Target, 1,4-dihydroxy-2-naphthoyl-CoA hydrolase from Actinomycetota: MSGSALIDLEIESSTEGEVRARVPVTDGLKQPLGLVHGGVYAVIADALTAGDGRVVTSQTSFLRPVVSGTMAVVARRRHSGRTTAVWETDVADGEGRLCAVVRTTVARG

Starting nanobody (VHH), numbered sequentially along its chain, as is the target: QLQLVESGGGLVQAGGSMRLSCAASRNIENYLVGWHRQAPGKQRELVAKILKLLIQYADSVKGRFTISRDNTKNTVYLQMNSLKVEDTAVYYCAAERIGEEEEYWGQGTQVTVSS

In silico complex, binder last:
């Protein structure tokens, strides 16, 4: 991501182990063919799990392209240990269709 | 508890510049940190926010204001250039820990832009 790429991240709710957000699809998020760049999903997941610690692994499953509108994002903690946590972040398009899933492992402390 | 202390406000002529600082009592690297402002009789509005690689500005300040952070000093800055009378407000720093129900606010710093 170049230094001029900005992601508007509106937090809808933030509770223990669950974050819901909206991310508008702007031109800055798109690759040359007009789809949201695949790296954007990992950036979103990293940001939404940042309160839990430092991300040490990240895996993205790309299910459907996103081209416009607003992404609906839900990050949920699936495991909470003393030194590690595992989160899954679901990204859906404006029609509610699941487009990407990011699994992140976070080192605590 | 996380404490936030704003500083740097004051009186400035229209067209001038000012830098606000938000000093945190501990590390805020993983917090969503934002500057908000409230003019008399108006609702509080977001000015700018920063979270890791994500930065966003309100349309009214885009191109004139710059948010930045220095994690070694636990401080977030708001550089305000080309100030207008309508930028007059109390500016508040806020920090939210994503994934937890944890939100902190400073007491605010007054910015007054005279014509």
């Amino acid at each position: 991501m170049s230094g001029s790429a900005l992601i508007d991240l509106e937090i809808e709710s933030s509770t223990e182990g669950e974050v819901r957000a909206r991310v508008p699809v702007t031109d800055g998020l798109k690759q040359p063919l007009g789809l949201v760049h695949g790296g954007v999903y990992a950036v979103i997941a990293d940001a939404l799990t940042a309160g839990d610690g430092r991300v040490v692994t990240s895996q993205t499953s790309f299910l459907r392209p996103v081209v416009s509108g607003t992404m609906a994002v839900v990050a949920r903690r699936r495991h909470s240990g003393r030194t590690t946590a595992v989160w899954e972040t679901d990204v859906a398009d404006g029609e509610g269709r699941l487009c990407a899933v990011v699994r992140t492992t976070v080192a605590r402390g | 508890q996380l404490q936030l202390v704003e500083s740097g406000g004051g009186l400035v002529q229209a067209g001038g510049s000012m830098r606000l600082s938000c000093a945190a009592s501990r590390n805020i690297e993983n917090y969503l940190v934002g500057w908000h402002r409230q003019a008399p009789g108006k609702q509080r509005e977001l000015v700018a926010k920063i979270l890791k690689l994500l930065i966003q500005y309100a349309d009214s300040v885009k191109g004139r204001f710059t948010i930045s952070r220095d994690n070694t000093k636990n401080t977030v800055y708001l550089q305000m250039n080309s100030l207008k009378v309508e930028d007059t407000a109390v500016y508040y720093c806020a920090a939210e820990r994503i994934g937890e129900e944890e939100e902190y606010w400073g007491q605010g710093t007054q910015v007054t832009v005279s014509s």

All structures and outcomes here are computed, not measured, so real binding may differ.

## Variant 1: position 52

Mutating the binder's lysine 52 to tyrosine is predicted to destabilize the complex relative to the starting design, which remains the reference. In CDR2, Lys52 forms a salt bridge with target Asp46 and lies against Ala47 and Ala50 on the same helix. With tyrosine, the binder cannot be placed reliably, so the new contacts are unknown. A rigid ring may fit this surface less easily than a flexible chain.

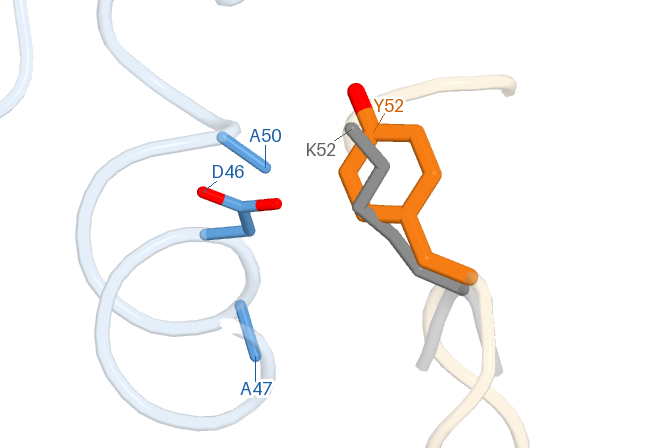
Lysine 52 to tyrosine, with the old side chain in gray, the new one in orange, and target Asp46, Ala47 and Ala50 in blue. Here and below, any dashes link polar atoms that lie close in one sampled model; the description keeps to bonds found in a majority of the models.

## Variant 2: position 54

Changing leucine 54 to tyrosine in CDR2 is also predicted to destabilize the complex. Leu54 sits in a hydrophobic patch formed by target Ile7, Leu9 and Ala47. The variant yields no trustworthy bound structure, but burying a hydroxyl among these nonpolar groups could be costly. Leucine stays.

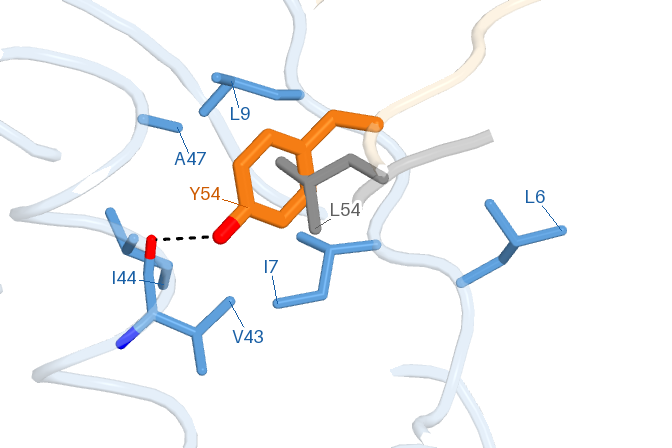
Leucine 54 to tyrosine, shown with target Ile7, Leu9, Val43, Ile44 and Ala47.

## Variant 3: position 55

Predicted stability is about the same after mutating isoleucine 55 to methionine, and the reference stands. Either side chain rests against target Leu6, and with methionine this CDR2 position also makes main-chain hydrogen bonds to the backbone of target Ile7 and Leu9. Those added bonds bring no evident advantage here.

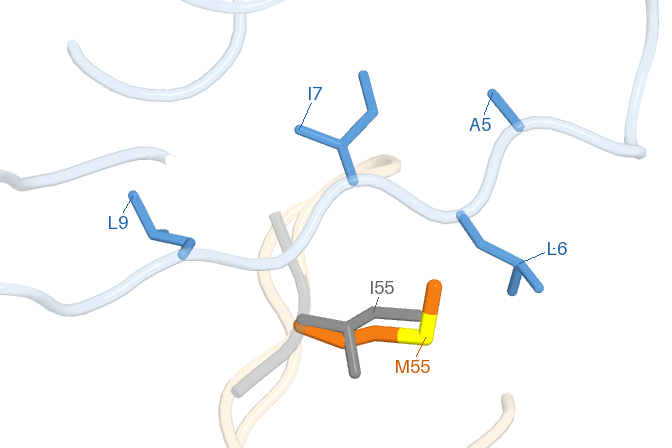
Isoleucine 55 to methionine near target Leu6, Ile7 and Leu9, with the old binder overlaid on the new pose.

## Variant 4: position 56

The mutation of glutamine 56 to tyrosine is predicted to destabilize the complex and is dropped. Gln56, in CDR2, only grazes target Leu9, and the variant's binding position is uncertain. So light an original contact does little to explain the result, though the ring may be hard to accommodate.

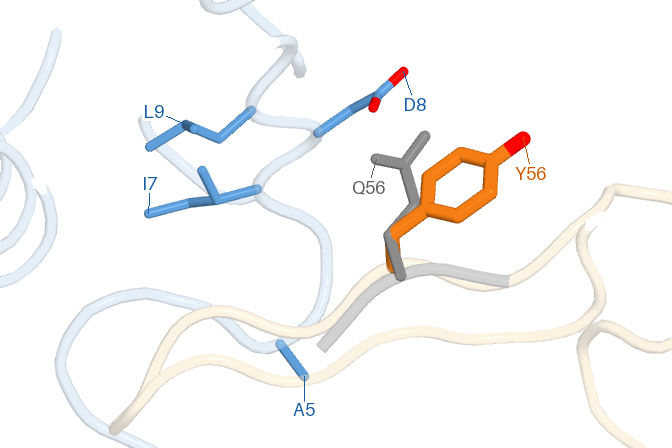
Glutamine 56 to tyrosine, shown with target Ile7, Asp8 and Leu9.

## Variant 5: position 55

Changing isoleucine 55 to tyrosine leaves predicted stability essentially unchanged, so isoleucine remains. Like methionine, tyrosine keeps the contact with target Leu6 and adds backbone pairing with target Ile7 and Leu9. In the starting design, this position appears to accept quite different side chains in place of isoleucine.

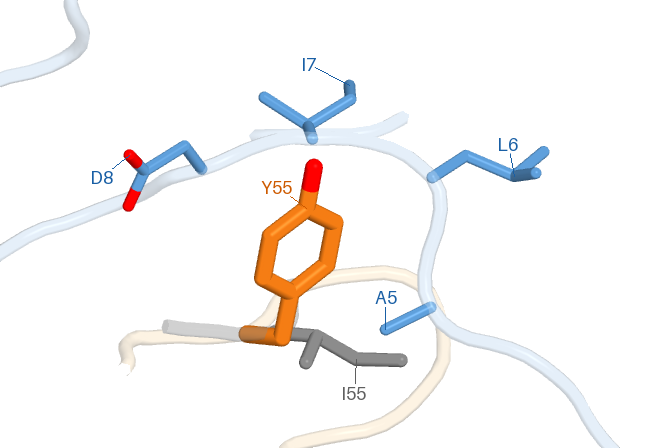
Isoleucine 55 to tyrosine near target Leu6, Ile7 and Asp8, with the old binder superimposed on the new pose.

## Variant 6: position 100

Mutating glutamate 100 to tyrosine in CDR3 is predicted to stabilize the complex greatly, and this variant becomes the reference. Glu100 has no consistent partner on the target. Tyr100 packs against target Glu16, Gly51 and Asp52 and hydrogen bonds to Asp52, Arg77 and Arg108, while binder Lys52 loses contact with target Ala50.

Tyrosine probably suits this site because it offers both a broad packing surface and a hydroxyl that can donate and accept hydrogen bonds. Removing a negative charge near the target's Glu16 and Asp52 may also help.

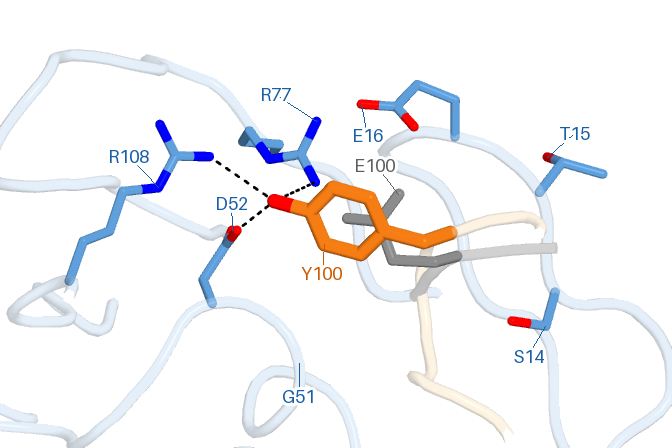
Glutamate 100 to tyrosine, shown with target Glu16, Gly51, Asp52, Arg77 and Arg108.

## Variant 7: position 101

Against the new reference, glutamate 101 to glycine is predicted to destabilize the complex and is not kept. This CDR3 position is peripheral: glutamate brushes target Thr15, and glycine brushes Ser14. Elsewhere, binder Tyr100 loses its hydrogen bond to target Arg77, binder Leu53 its backbone bond to target Ile7, and binder Ile55 its packing against target Leu6. Glycine may loosen the loop enough to alter how the whole binder sits.

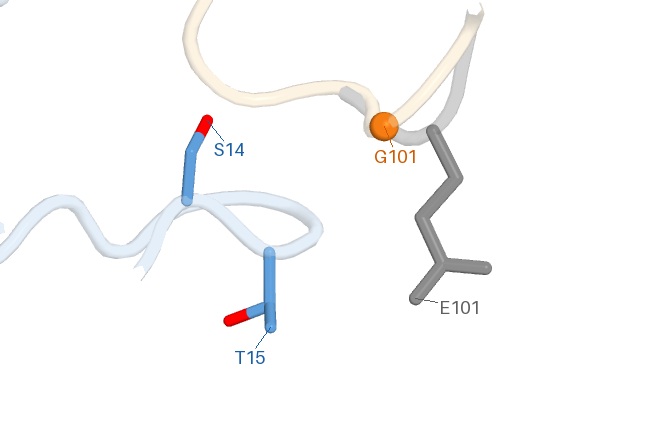
Glutamate 101 to glycine, shown with target Ser14 and Thr15.

## Variant 8: position 56

A less stable complex is predicted for glutamine 56 to valine, so glutamine stays. In the current reference, Gln56 lies along target Leu9 and Glu10, whereas valine only skims Ile7, Asp8 and Leu9. Binder Lys52 also loses contact with target Ala47, and binder Leu53 gives up its packing with target Val43 and its backbone bond to Ile7. The short, branched side chain seems to lack the reach to keep CDR2 seated.

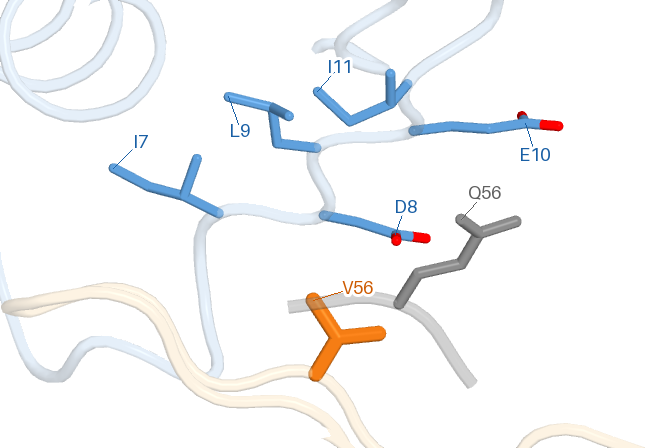
Glutamine 56 to valine, beside the target stretch from Ile7 to Ile11.

## Variant 9: position 98

Changing isoleucine 98 to leucine is predicted to stabilize the complex, and the mutation is carried forward. Both isomers contact the hydrophobic target residues Ile11, Val19 and Leu48 from CDR3. The binder's Gly99 backbone gains a hydrogen bond to target Arg77 and its Leu51 reaches target Ala50, although its Tyr100 no longer touches target Gly51. Moving the branch point away from the backbone may let the loop settle more comfortably on the same patch.

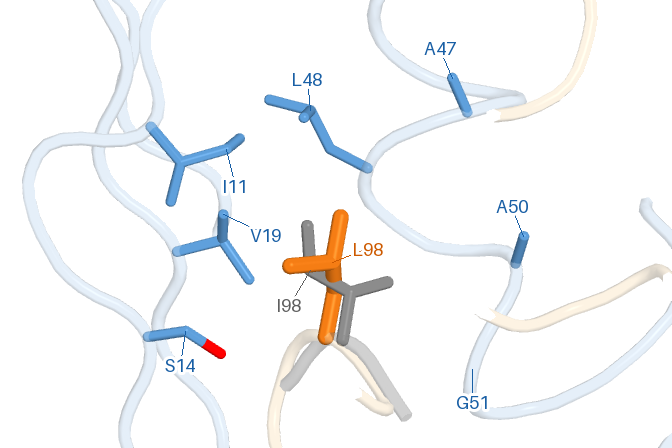
Isoleucine 98 to leucine, shown with target Ile11, Val19 and Leu48.

## Variant 10: position 99

Glycine 99 to threonine makes little difference to predicted stability, and the reference keeps glycine. The Gly99 backbone hydrogen bonds to target Ser14, Arg77 and the main chain of Gly17. Threonine retains only the Ser14 bond but packs against target Glu16 and Trp87. Binder Leu53 gains contact with target Leu6, while binder Leu51, Leu98 and Tyr100 lose packing with target Ala50, Ile11 and Asp52, respectively. The gains and losses appear to cancel.

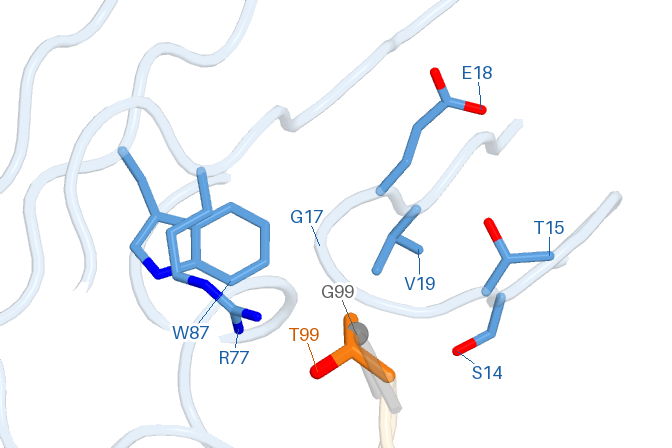
Glycine 99 to threonine, shown with target Ser14, Gly17, Arg77 and Trp87.

## Variant 11: position 54

Mutating leucine 54 to phenylalanine is predicted to be roughly neutral and is not adopted. The ring keeps the contacts with target Ile7, Leu9 and Ala47 and extends to Val43 and Ile44. In exchange, binder Leu51 loses target Ala50 and binder Leu53 loses target Val43. An aromatic ring evidently can fit, which suggests that the hydroxyl is the difficulty in variant 2, although that variant has a different reference.

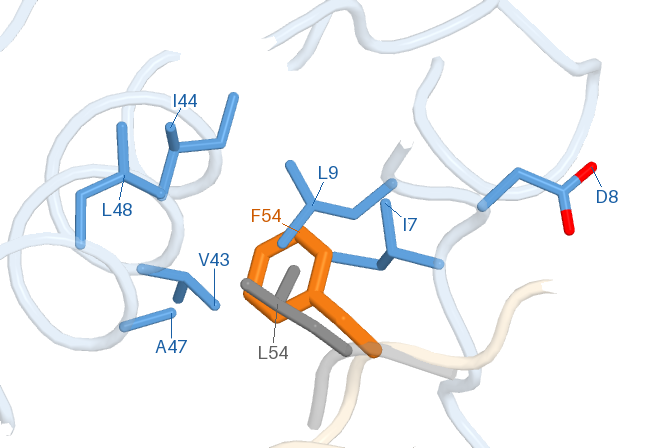
Leucine 54 to phenylalanine, shown with target Ile7, Leu9, Val43, Ile44 and Ala47.

## Variant 12: position 97

Arginine 97 to histidine, in CDR3, is predicted to destabilize the complex, so arginine is retained. Both residues lie against target Gly51 and hydrogen bond to its backbone, leaving the difference unexplained by contacts. One possibility is that arginine's positive charge is useful near target Asp52, since histidine is mostly neutral.

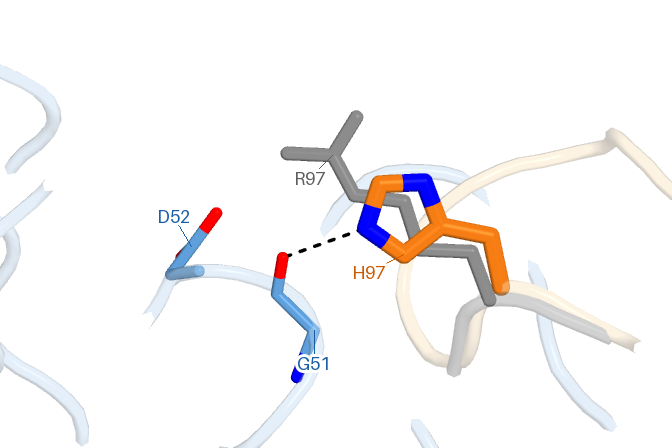
Arginine 97 to histidine, shown with target Gly51 and Asp52.

## Variant 13: position 52

With lysine 52 to glutamine, predicted stability holds steady and the reference is unchanged. The salt bridge and packing with target Asp46 give way to packing against target Ala47 and a hydrogen bond to its backbone. The salt bridge therefore looks replaceable, and its loss alone is unlikely to account for the result with tyrosine in variant 1.

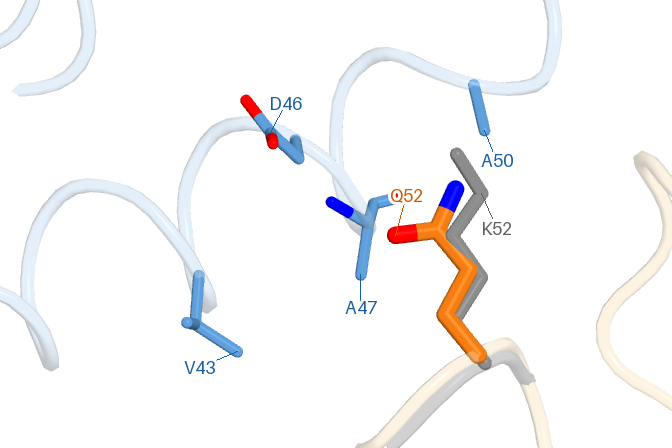
Lysine 52 to glutamine, shown with target Val43, Asp46, Ala47 and Ala50.

## Variant 14: position 55

Shortening isoleucine 55 to valine is predicted to stabilize the complex, giving a new reference. Valine preserves the contact with target Leu6 and extends the backbone pairing from target Ile7 to include Leu9. Binder Leu53 now also touches target Leu6, and binder Gln56 hydrogen bonds to the backbone of target Ile11. Methionine and tyrosine show the same pairing without benefit in the starting design, so the gain may come from a smaller side chain letting its neighbors draw closer to the target.

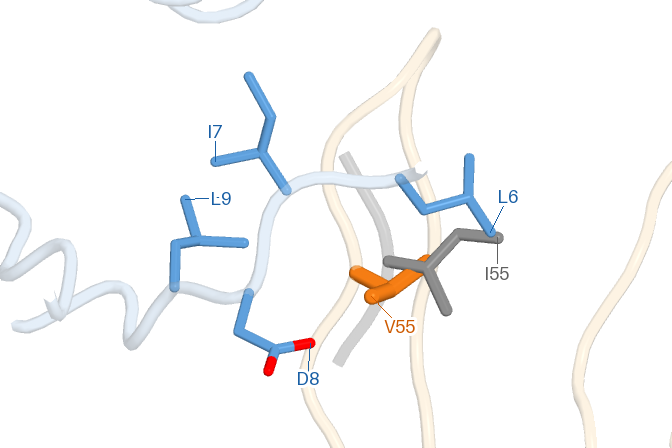
Isoleucine 55 to valine, beside the target loop from Leu6 to Leu9.

## Variant 15: position 51

The change of leucine 51 to histidine in CDR2 is predicted to destabilize the complex and is set aside. Leucine covers target Ala47 and Ala50, while histidine contacts only Ala47, adding a hydrogen bond to its backbone. Binder Leu32 gains packing with target Ile11, but binder Gln56 loses its hydrogen bond to that residue. A polar ring is probably a poorer match for this alanine surface than an aliphatic chain.

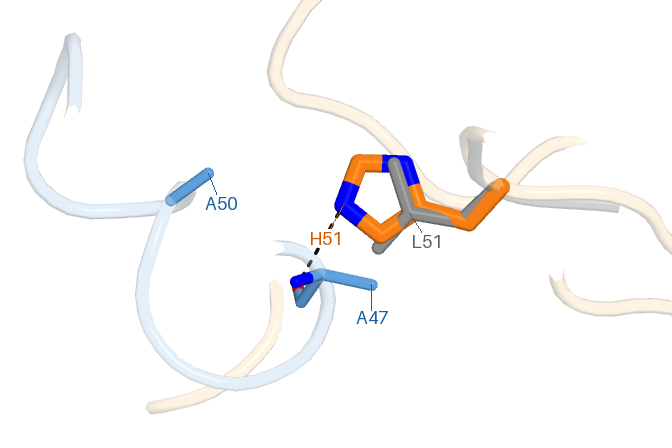
Leucine 51 to histidine, shown with target Ala47 and Ala50.

## Variant 16: position 56

On the current reference, glutamine 56 to tyrosine is again predicted to destabilize the complex. Glutamine packs against target Leu9 and Glu10 and bonds to the Ile11 backbone, whereas tyrosine rests on target Asp8 instead.

The surrounding CDR2 contacts rearrange. Binder Lys49 gains a hydrogen bond to the backbone of target Leu9, binder Lys52 shifts from target Ala47 to Ala50, and binder Leu54 reaches target Val43. Binder Leu53 loses its packing with target Leu6 and its backbone bond to Ile7. The ring seems to push CDR2 into a less favorable position, and glutamine stays.

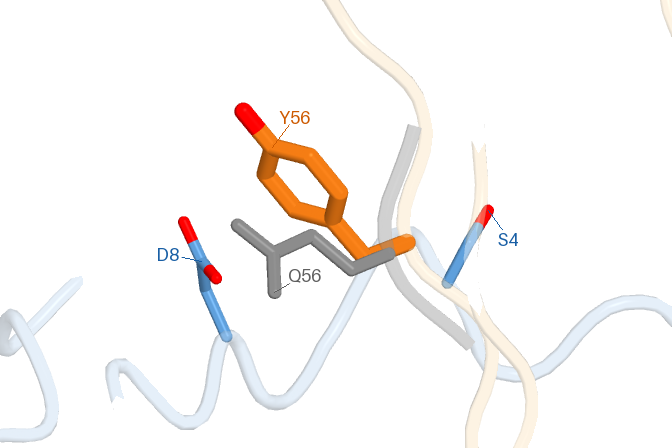
Glutamine 56 to tyrosine near target Ser4 and Asp8, with the old binder overlaid on the new pose.

## Variant 17: position 51

Leucine 51 to isoleucine is predicted to stabilize the complex and enters the reference. Isoleucine keeps the contact with target Ala47 and loses the one with Ala50, so the contacts do not account for the improvement. Branching next to the backbone may help hold CDR2 in a suitable shape.

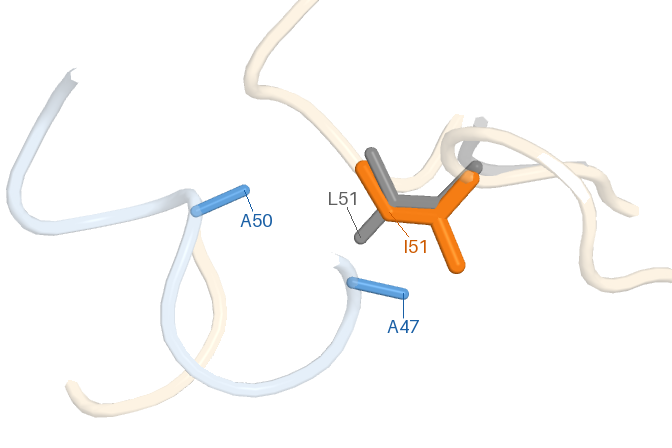
Leucine 51 to isoleucine, shown with target Ala47 and Ala50.

## Variant 18: position 55

Mutating valine 55 to phenylalanine is predicted to destabilize the complex, so valine remains. Phenylalanine still touches target Leu6 and pairs with the backbone of Ile7 and Leu9. Binder Leu98 gains packing with target Ile11, but the neighboring contacts that arrive with valine disappear: binder Leu53 leaves target Leu6, and binder Gln56 loses its bond to target Ile11. This supports the idea that a small residue here helps its neighbors engage.

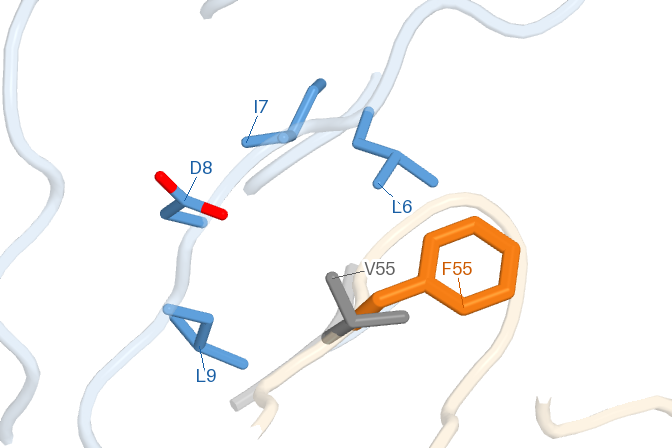
Valine 55 to phenylalanine, beside the target loop from Leu6 to Leu9.

## The resulting design

The best design is variant 17, whose complex is confidently modelled and predicted to be far more stable than the starting one. It combines leucine 51 to isoleucine, isoleucine 55 to valine, isoleucine 98 to leucine and glutamate 100 to tyrosine.

Final sequence: QLQLVESGGGLVQAGGSMRLSCAASRNIENYLVGWHRQAPGKQRELVAKIIKLLVQYADSVKGRFTISRDNTKNTVYLQMNSLKVEDTAVYYCAAERLGYEEEYWGQGTQVTVSS

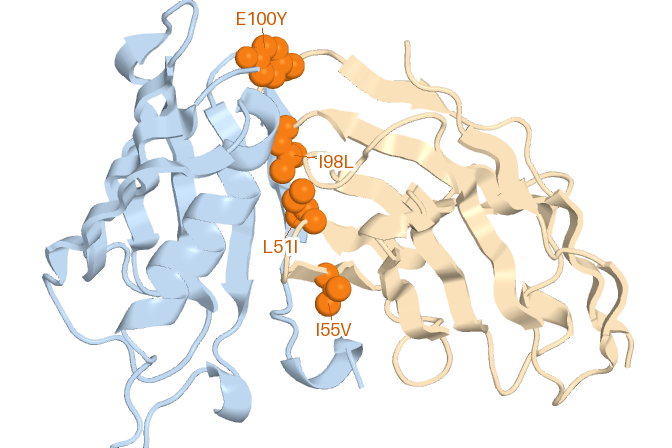
The whole final complex, with the target in pale blue, the binder in pale orange and the side chains that differ from the start as orange spheres.

## What the predictions favor

The modelled interface rests mainly on CDR2 and CDR3. In CDR3, the largest predicted gain comes from tyrosine at position 100, which hydrogen bonds to target Asp52 and Arg108 in the final design. The predictions also favor leucine at 98, against target Val19 and Leu48, and arginine at 97, beside target Gly51. Glycine at 99 binds through its backbone, and threonine does about as well.

In CDR2, the binder's Leu53 and Val55 pair with the backbone of the target loop around Ile7, and compact valine is the preferred residue at 55. Isoleucine at 51 suits target Ala47, while leucine or phenylalanine at 54 fills the adjacent hydrophobic patch. Flexible polar side chains are favored at 52, either lysine or glutamine, and at 56, where glutamine reaches the backbone of target Ile11.

The predictions argue against tyrosine at binder positions 52, 54 and 56, histidine at 51 and 97, valine at 56, phenylalanine in place of valine at 55, and glycine at 101. Added contacts alone are a poor guide, so each side chain is best judged together with its effect on the rest of the interface.